How can one protein surface meet aromatic rings, exposed backbone and charges of both signs at once? That is the problem posed by this site on an oligopeptidase from Enterobacteriaceae, and the binder here is a nanobody. All structures and binding effects are computed, not measured.

Target sequence: MKNGYRYRYIYEPGCEYAIYQRQSALSEEWDVWETLLDANQRAAHSEFYTLGGLAITPDNTIMALAEDYLSRRQYGLRFRNLESGNWYPELLDNVAPEFVWANDSLTLYYVRKHKKTLLPYQVLAAHDWHSVIAR

Starting nanobody: QVQLVESGGGLVQAGGSLRLSCAASGFTIIRYPMHWYRQAPGKEREWVAAISPRSGVTHYADSVKGRFTISRDNAKNTVYLQMNSLKPEDTAVYYCNVILSFPDLRFEDYWGQGTQVTVSS

Co-folded model of the target and the binder:
């Protein structure tokens, strides 16, 4: 349980990937789960897909997602507003899967990979409350 | 306990073949993408091959396409790398890799100990 939510992942019959879900710890509807990500939908039109990380802001409002469609451990970071359900348009590409939200629920720290060696070489702060995080 | 154990490495002449095995425990390999990586002396670890969950779609680095084949045996919970037409530049320690997800949204990157492949000219 993190920040007042319970988390789980499930596999539905016939599906290759997990579905990631959450539920408020205060909910009396213990059998009702909100879907955060259906990795089957994310992978549906790709020959390769790996989910490398999923993290939610401390205030429970924004999800950051690291996905690899290239099979080279070169991830892209995308963001979803969990209150509206809408995805932000930004893509932070060429990143390692390690990232963390700051306690302000606005700043994401992430790691960029070197294009030739594919090694992490730079820690960056994405502090884009105008374009990445629309609050 | 999650564990990956590679085996099958050795010394082989150029043009020869080897089959590597990665025995997995603590999770079911069909549920996760499984990967092979390699690291040559003085170089960074590089990706070699991947097999997708359940359907088993395979992907390869350009340097090994047509020579290497990744496969799995779900009953033995084991991933394989068949390496044919081996070249001296294939000399490396070969590692098996998986990223597991957990209910608390923790993602953990697991590696085996590696198995040495040496290709003599």

Numbering runs sequentially along each chain rather than following an antibody scheme. Each step makes replacements in the current lead, the best design so far, and is compared with it.

## Step 1: position 107

Q: With Phe107→Trp, is the binder predicted to become less sticky toward the target?

A: No, about equally sticky in the model, so the lead stands. Both rings, in the binder's CDR3 loop, cover the target's Tyr20 and its strand from Leu51 to Leu54. Gly52 and Gly53 there lack side chains, which probably leaves room for a broad, flat ring.

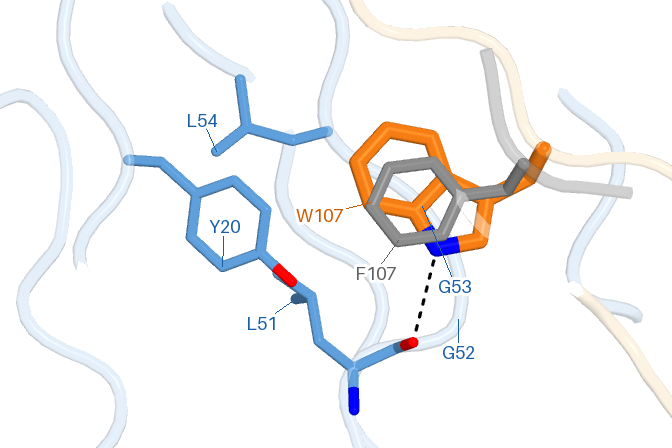
Phe107→Trp beside the target's Tyr20 and Leu51 to Leu54, with the old side chain gray, the new one orange and target residues blue. Dashes in these pictures mark polar contacts in a single prediction; the description keeps to bonds found in a majority of the models.

## Step 2: position 99

Q: How does Ile99→Arg affect the thermodynamic favourability of binding?

A: The predicted favourability goes up, and this design becomes the current lead. In CDR3, isoleucine only grazes the target. The longer, positive arginine forms a salt bridge with the target's Glu98, hydrogen-bonds to the Gly52 backbone and rests against Pro97.

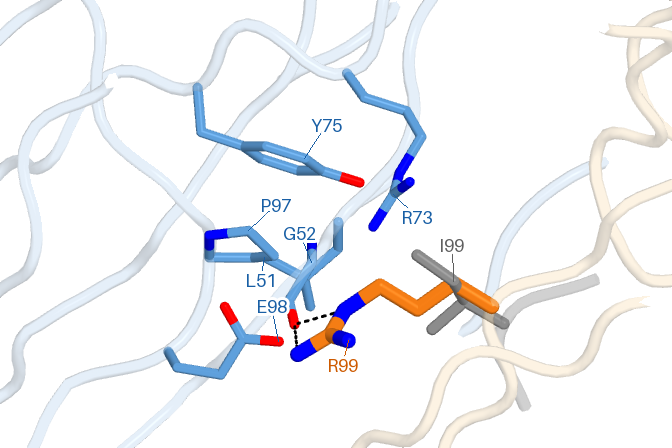
Ile99→Arg with the target's Gly52, Pro97 and Glu98.

## Step 3: positions 33 and 107

Q: Is Pro33→Ala/Phe107→Arg likely to hurt the interaction?

A: Yes, badly, by prediction, and the pair is dropped. Pro33 in CDR1 lies against the target's Phe48 and Thr50, and Phe107 covers the glycine strand. The variant cannot be placed reliably, so its contacts are unknown and neither replacement can be blamed alone.

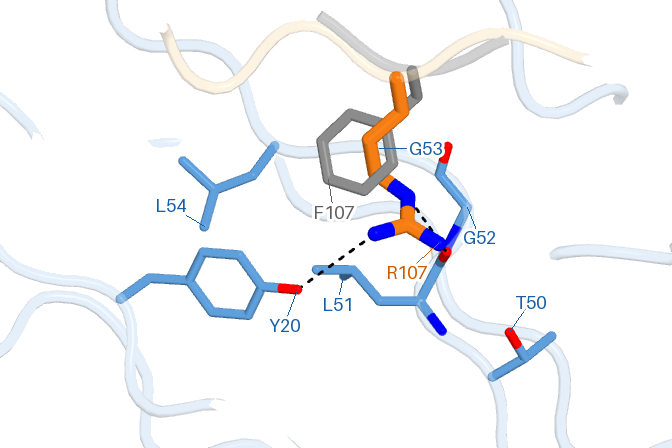
Phe107→Arg near the target's Tyr20 and Thr50 to Leu54.

## Step 4: positions 52 and 54

Q: Does Ser52→Lys/Arg54→Thr make the binder less sticky?

A: Yes, it is predicted to be less sticky, and is set aside. In CDR2, lysine makes only glancing contact, as serine does. Threonine still touches the target's Glu16 but lacks arginine's hydrogen bond to the Cys15 backbone. Losing a positive charge beside Glu16 may also matter.

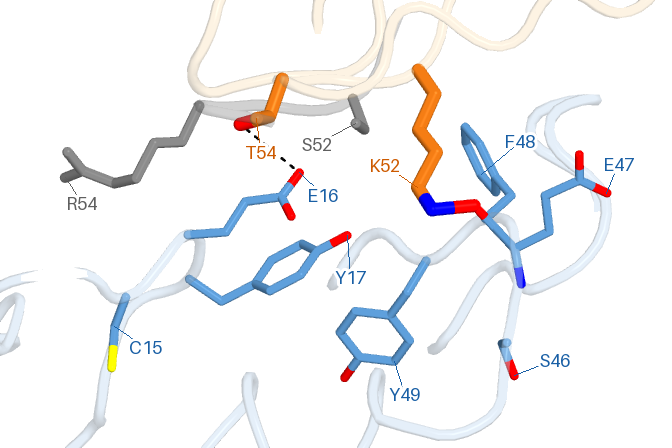
Ser52→Lys/Arg54→Thr with the target's Cys15, Glu16, Tyr17 and Glu47.

## Step 5: position 57

Q: What does Val57→Ala do to the favourability of binding?

A: It is essentially unaffected in the model, and valine stays. Either CDR2 side chain merely brushes the target's Glu47, so trimming it presumably removes little.

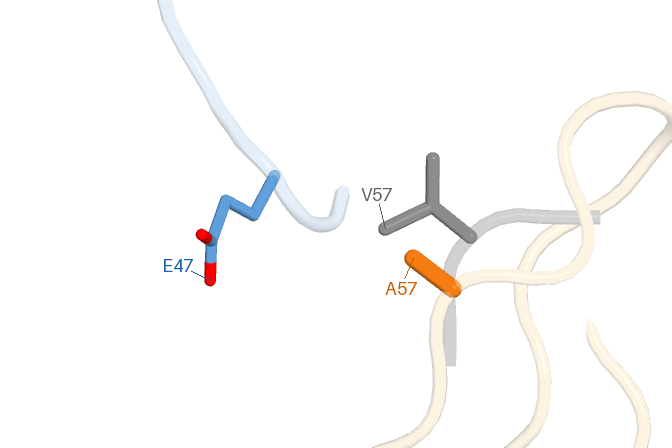
Val57→Ala beside the target's Glu47.

## Step 6: position 107

Q: Could Phe107→Ile harm the interaction?

A: Yes, severe harm is predicted, so phenylalanine stays. No dependable binding arrangement emerges. Isoleucine is hydrophobic but branched, and probably cannot lie across the target's Gly52 and Gly53 as a ring does.

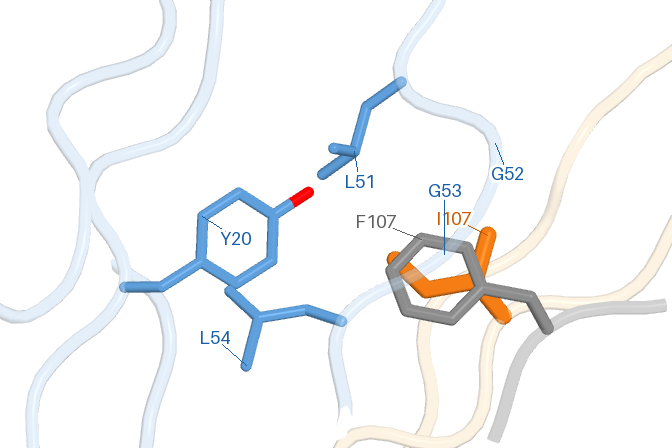
Phe107→Ile with the target's Tyr20 and Leu51 to Leu54.

## Step 7: positions 53 and 102

Q: With Pro53→His/Phe102→Met, does the binder lose stickiness?

A: No, its computed stickiness is about equal, and the lead is unchanged. Histidine in CDR2 keeps proline's contacts with the target's Glu16 and Tyr17. Methionine in CDR3, like phenylalanine, hardly reaches the target's Tyr9.

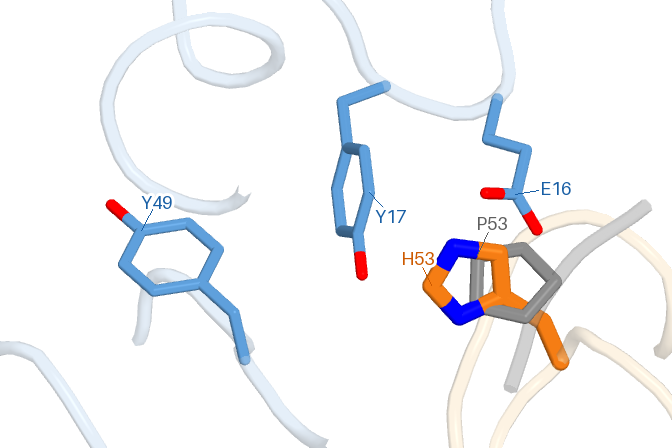
Pro53→His beside the target's Glu16 and Tyr17.

## Step 8: position 107

Q: How does the favourability of binding respond to Phe107→Asn?

A: It falls sharply in the prediction, and the variant is discarded. Its placement is too uncertain to read contacts from. A small polar amide is presumably poor cover for the target's Leu51 to Leu54.

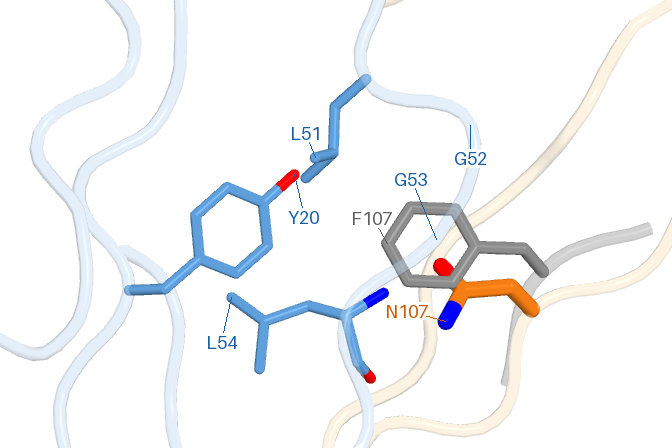
Phe107→Asn with the target's Tyr20 and Leu51 to Leu54.

## Step 9: positions 33 and 97

Q: Is Pro33→Thr/Asn97→Asp likely to hurt the interaction?

A: No, it should actually help, by prediction, and both replacements enter the current lead. Threonine keeps proline's contact with the target's Phe48 and adds a hydrogen bond to Thr50. In CDR3, aspartate turns a faint contact with the target's Arg73 into a salt bridge. Either could supply the gain.

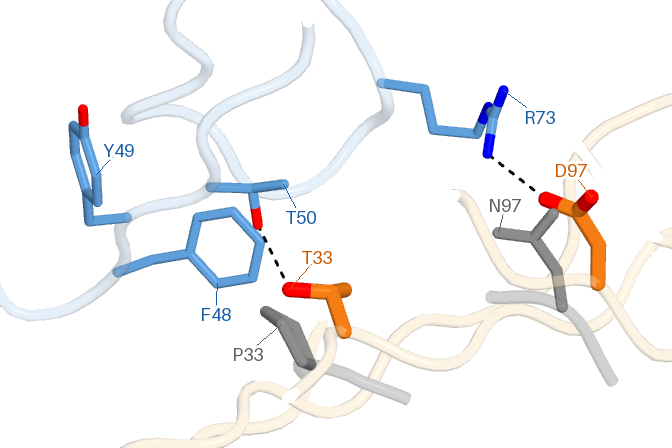
Pro33→Thr/Asn97→Asp with the target's Phe48, Thr50 and Arg73.

## Step 10: position 99

Q: Does Arg99→Thr leave the binder less sticky?

A: Yes, less sticky in the model, so arginine is kept. Threonine hydrogen-bonds to the target's Arg73 and removes a close approach of like charges. That apparently cannot repay the lost links to the target's Glu98, Gly52 and Pro97.

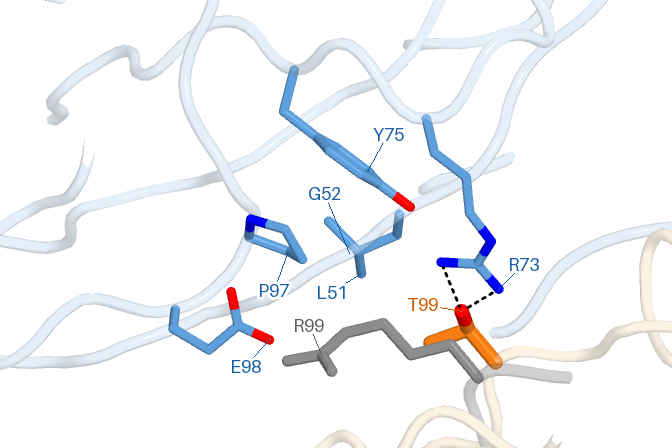
Arg99→Thr with the target's Gly52, Arg73, Pro97 and Glu98.

## Step 11: positions 101 and 102

Q: How does Ser101→Val/Phe102→Ser affect the favourability of binding?

A: The computed favourability goes up, making this the current lead. In CDR3, Ser101 hydrogen-bonds to the target's Tyr20, whereas valine sits against Tyr9 and bonds to it through the binder's backbone. The binder's Leu105 also gains contact with both tyrosines, while position 102 remains peripheral. Nonpolar contact with these rings may explain the gain.

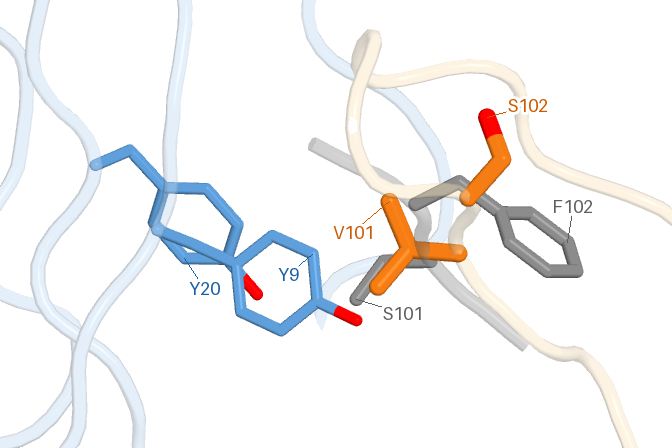
Ser101→Val/Phe102→Ser beside the target's Tyr9 and Tyr20.

## Step 12: positions 105 and 107

Q: Would Leu105→Tyr/Phe107→Met damage the interaction?

A: Yes, heavy damage is predicted, and the pair is rejected. Tyrosine gives up leucine's contact with the target's Tyr9 but adds hydrogen bonds to the backbone of Arg8 and Gln21. Methionine touches the same strand as phenylalanine. These contacts do not explain the drop, though losing the ring at 107 fits earlier steps.

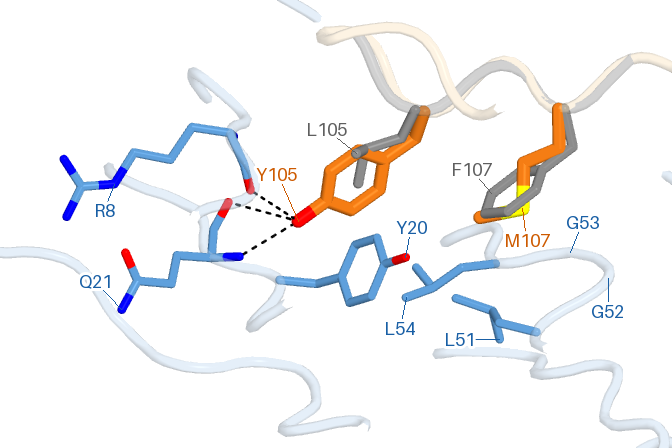
Leu105→Tyr/Phe107→Met with the target's Arg8, Tyr20, Gln21 and Leu51 to Leu54.

## Step 13: positions 59 and 101

Q: With His59→Phe/Val101→Pro, does the binder become less sticky?

A: No, the model finds it about equally sticky, so the lead holds. In CDR2, phenylalanine loses histidine's hydrogen bond to the target's Ser71 but still touches it and Phe48, and reaches Glu47. Proline, also compact and nonpolar, preserves valine's contacts with the target's Tyr9.

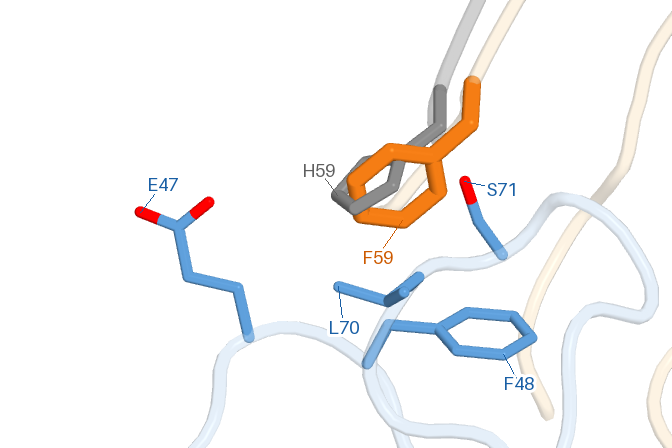
His59→Phe with the target's Glu47, Phe48 and Ser71.

## Step 14: position 31

Q: What happens to the favourability of binding with Arg31→Glu?

A: It is predicted to go down, and arginine remains. In CDR1, arginine lies against the target's Tyr11, which glutamate scarcely reaches. A long cation probably suits that aromatic ring better than a shorter anion.

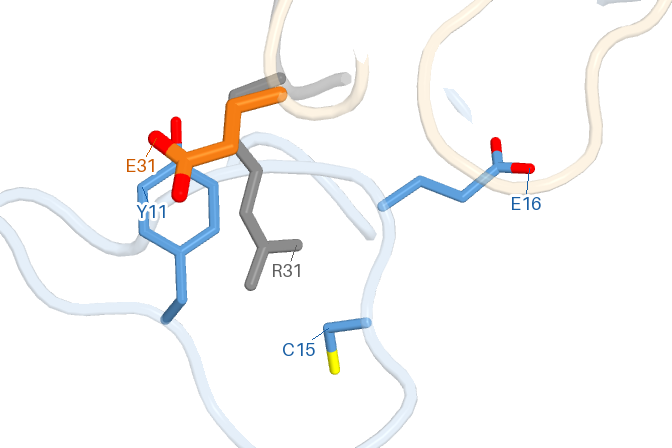
Arg31→Glu with the target's Tyr11, Cys15 and Glu16.

## Step 15: position 107

Q: Is Phe107→Ile likely to hurt the interaction in the current lead?

A: Yes, it is again predicted to hurt greatly, and is dropped. The model finds no trustworthy placement, suggesting that the gains elsewhere cannot substitute for a ring over the target's glycines.

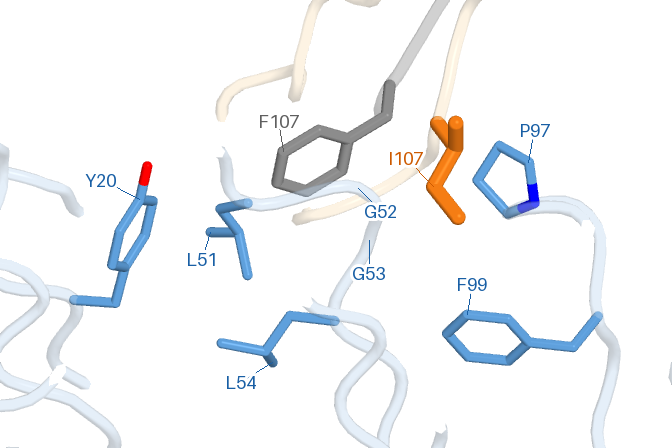
Phe107→Ile with the target's Tyr20, Leu51 to Leu54 and Pro97.

## Step 16: positions 33 and 109

Q: Does Thr33→Val/Asp109→Leu make the binder less sticky?

A: Yes, less sticky by prediction, so neither is kept. Valine matches threonine's shape but cannot hydrogen-bond to the target's Thr50. In CDR3, leucine touches the target's Arg73 without aspartate's salt bridge. Either loss could be responsible.

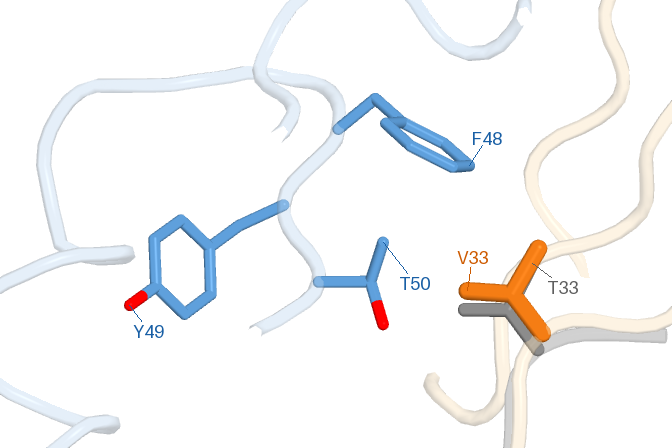
Thr33→Val with the target's Phe48, Tyr49 and Thr50.

## Step 17: position 101

Q: How does Val101→Ser affect the favourability of binding?

A: It goes down in the model, and valine stays. Serine only skims the target's Tyr9 and Tyr20, and the backbone hydrogen bond to Tyr9 disappears. Because Ser102 is retained, this reversal suggests that valine itself contributes to the gain in step 11.

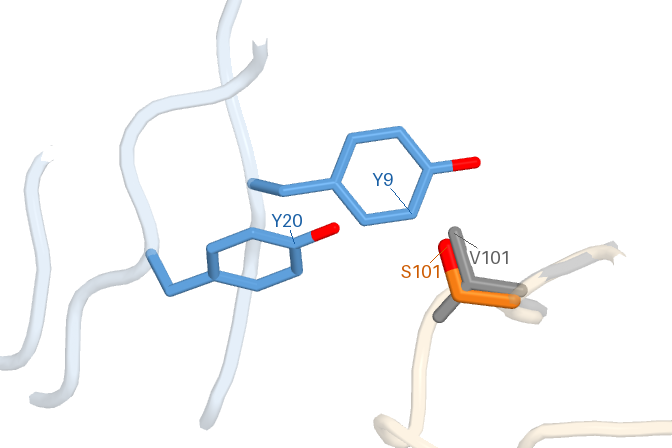
Val101→Ser beside the target's Tyr9 and Tyr20.

## Step 18: positions 33 and 97

Q: Could Thr33→Lys/Asp97→Glu hurt the interaction?

A: Yes, a large loss is predicted, and the lead is retained. Lysine leaves the target's Phe48 and Thr50 to hydrogen-bond with Tyr17 and the Tyr49 backbone, while glutamate keeps the Arg73 salt bridge. The whole binder shifts, and its Arg31 loses the target's Tyr11. The longer side chains may not fit the original arrangement.

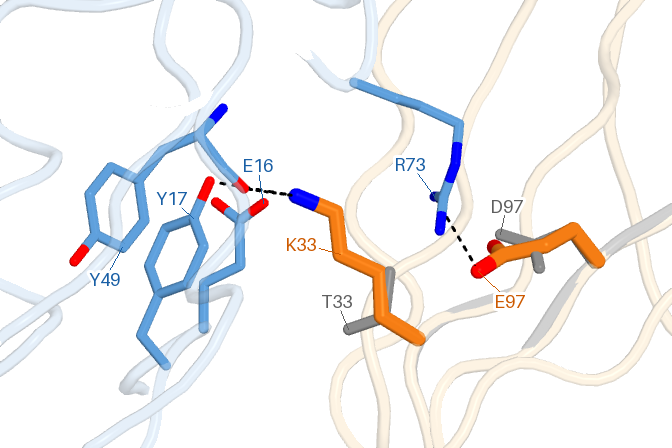
Thr33→Lys/Asp97→Glu with the target's Tyr17, Tyr49 and Arg73, the old binder overlaid on the new pose.

## What the target wants

The best design is the lead from step 11, carrying Pro33→Thr/Asn97→Asp/Ile99→Arg/Ser101→Val/Phe102→Ser. It is predicted to bind far better than the start, with moderate confidence in the modelled interface.

Final nanobody: QVQLVESGGGLVQAGGSLRLSCAASGFTIIRYTMHWYRQAPGKEREWVAAISPRSGVTHYADSVKGRFTISRDNAKNTVYLQMNSLKPEDTAVYYCDVRLVSPDLRFEDYWGQGTQVTVSS

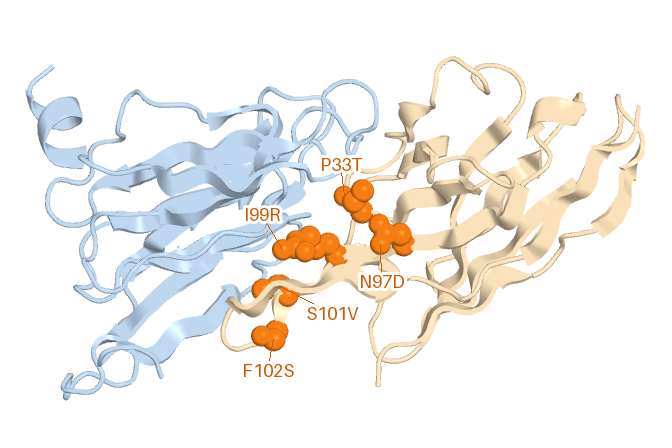
The final complex, with the target pale blue, the binder pale orange and side chains that differ from the start as orange spheres.

The predictions favour, above all, an aromatic ring at binder position 107, phenylalanine or tryptophan, over the target's Gly52 and Gly53. They also favour arginine at 99 reaching the target's Glu98, arginine at 31 against Tyr11, and a compact nonpolar residue at 101 against Tyr9.

Evidence from paired replacements is less certain. It points to aspartates at binder positions 97 and 109 around the target's Arg73, threonine at 33 beside Thr50, and arginine at 54 near Glu16. Binder positions 53, 57, 59 and 102 appear tolerant of the replacements tried.

The predictions argue against non-aromatic residues at binder position 107, short side chains at 99, serine at 101, an acid at 31, and lengthening 33 and 97 together.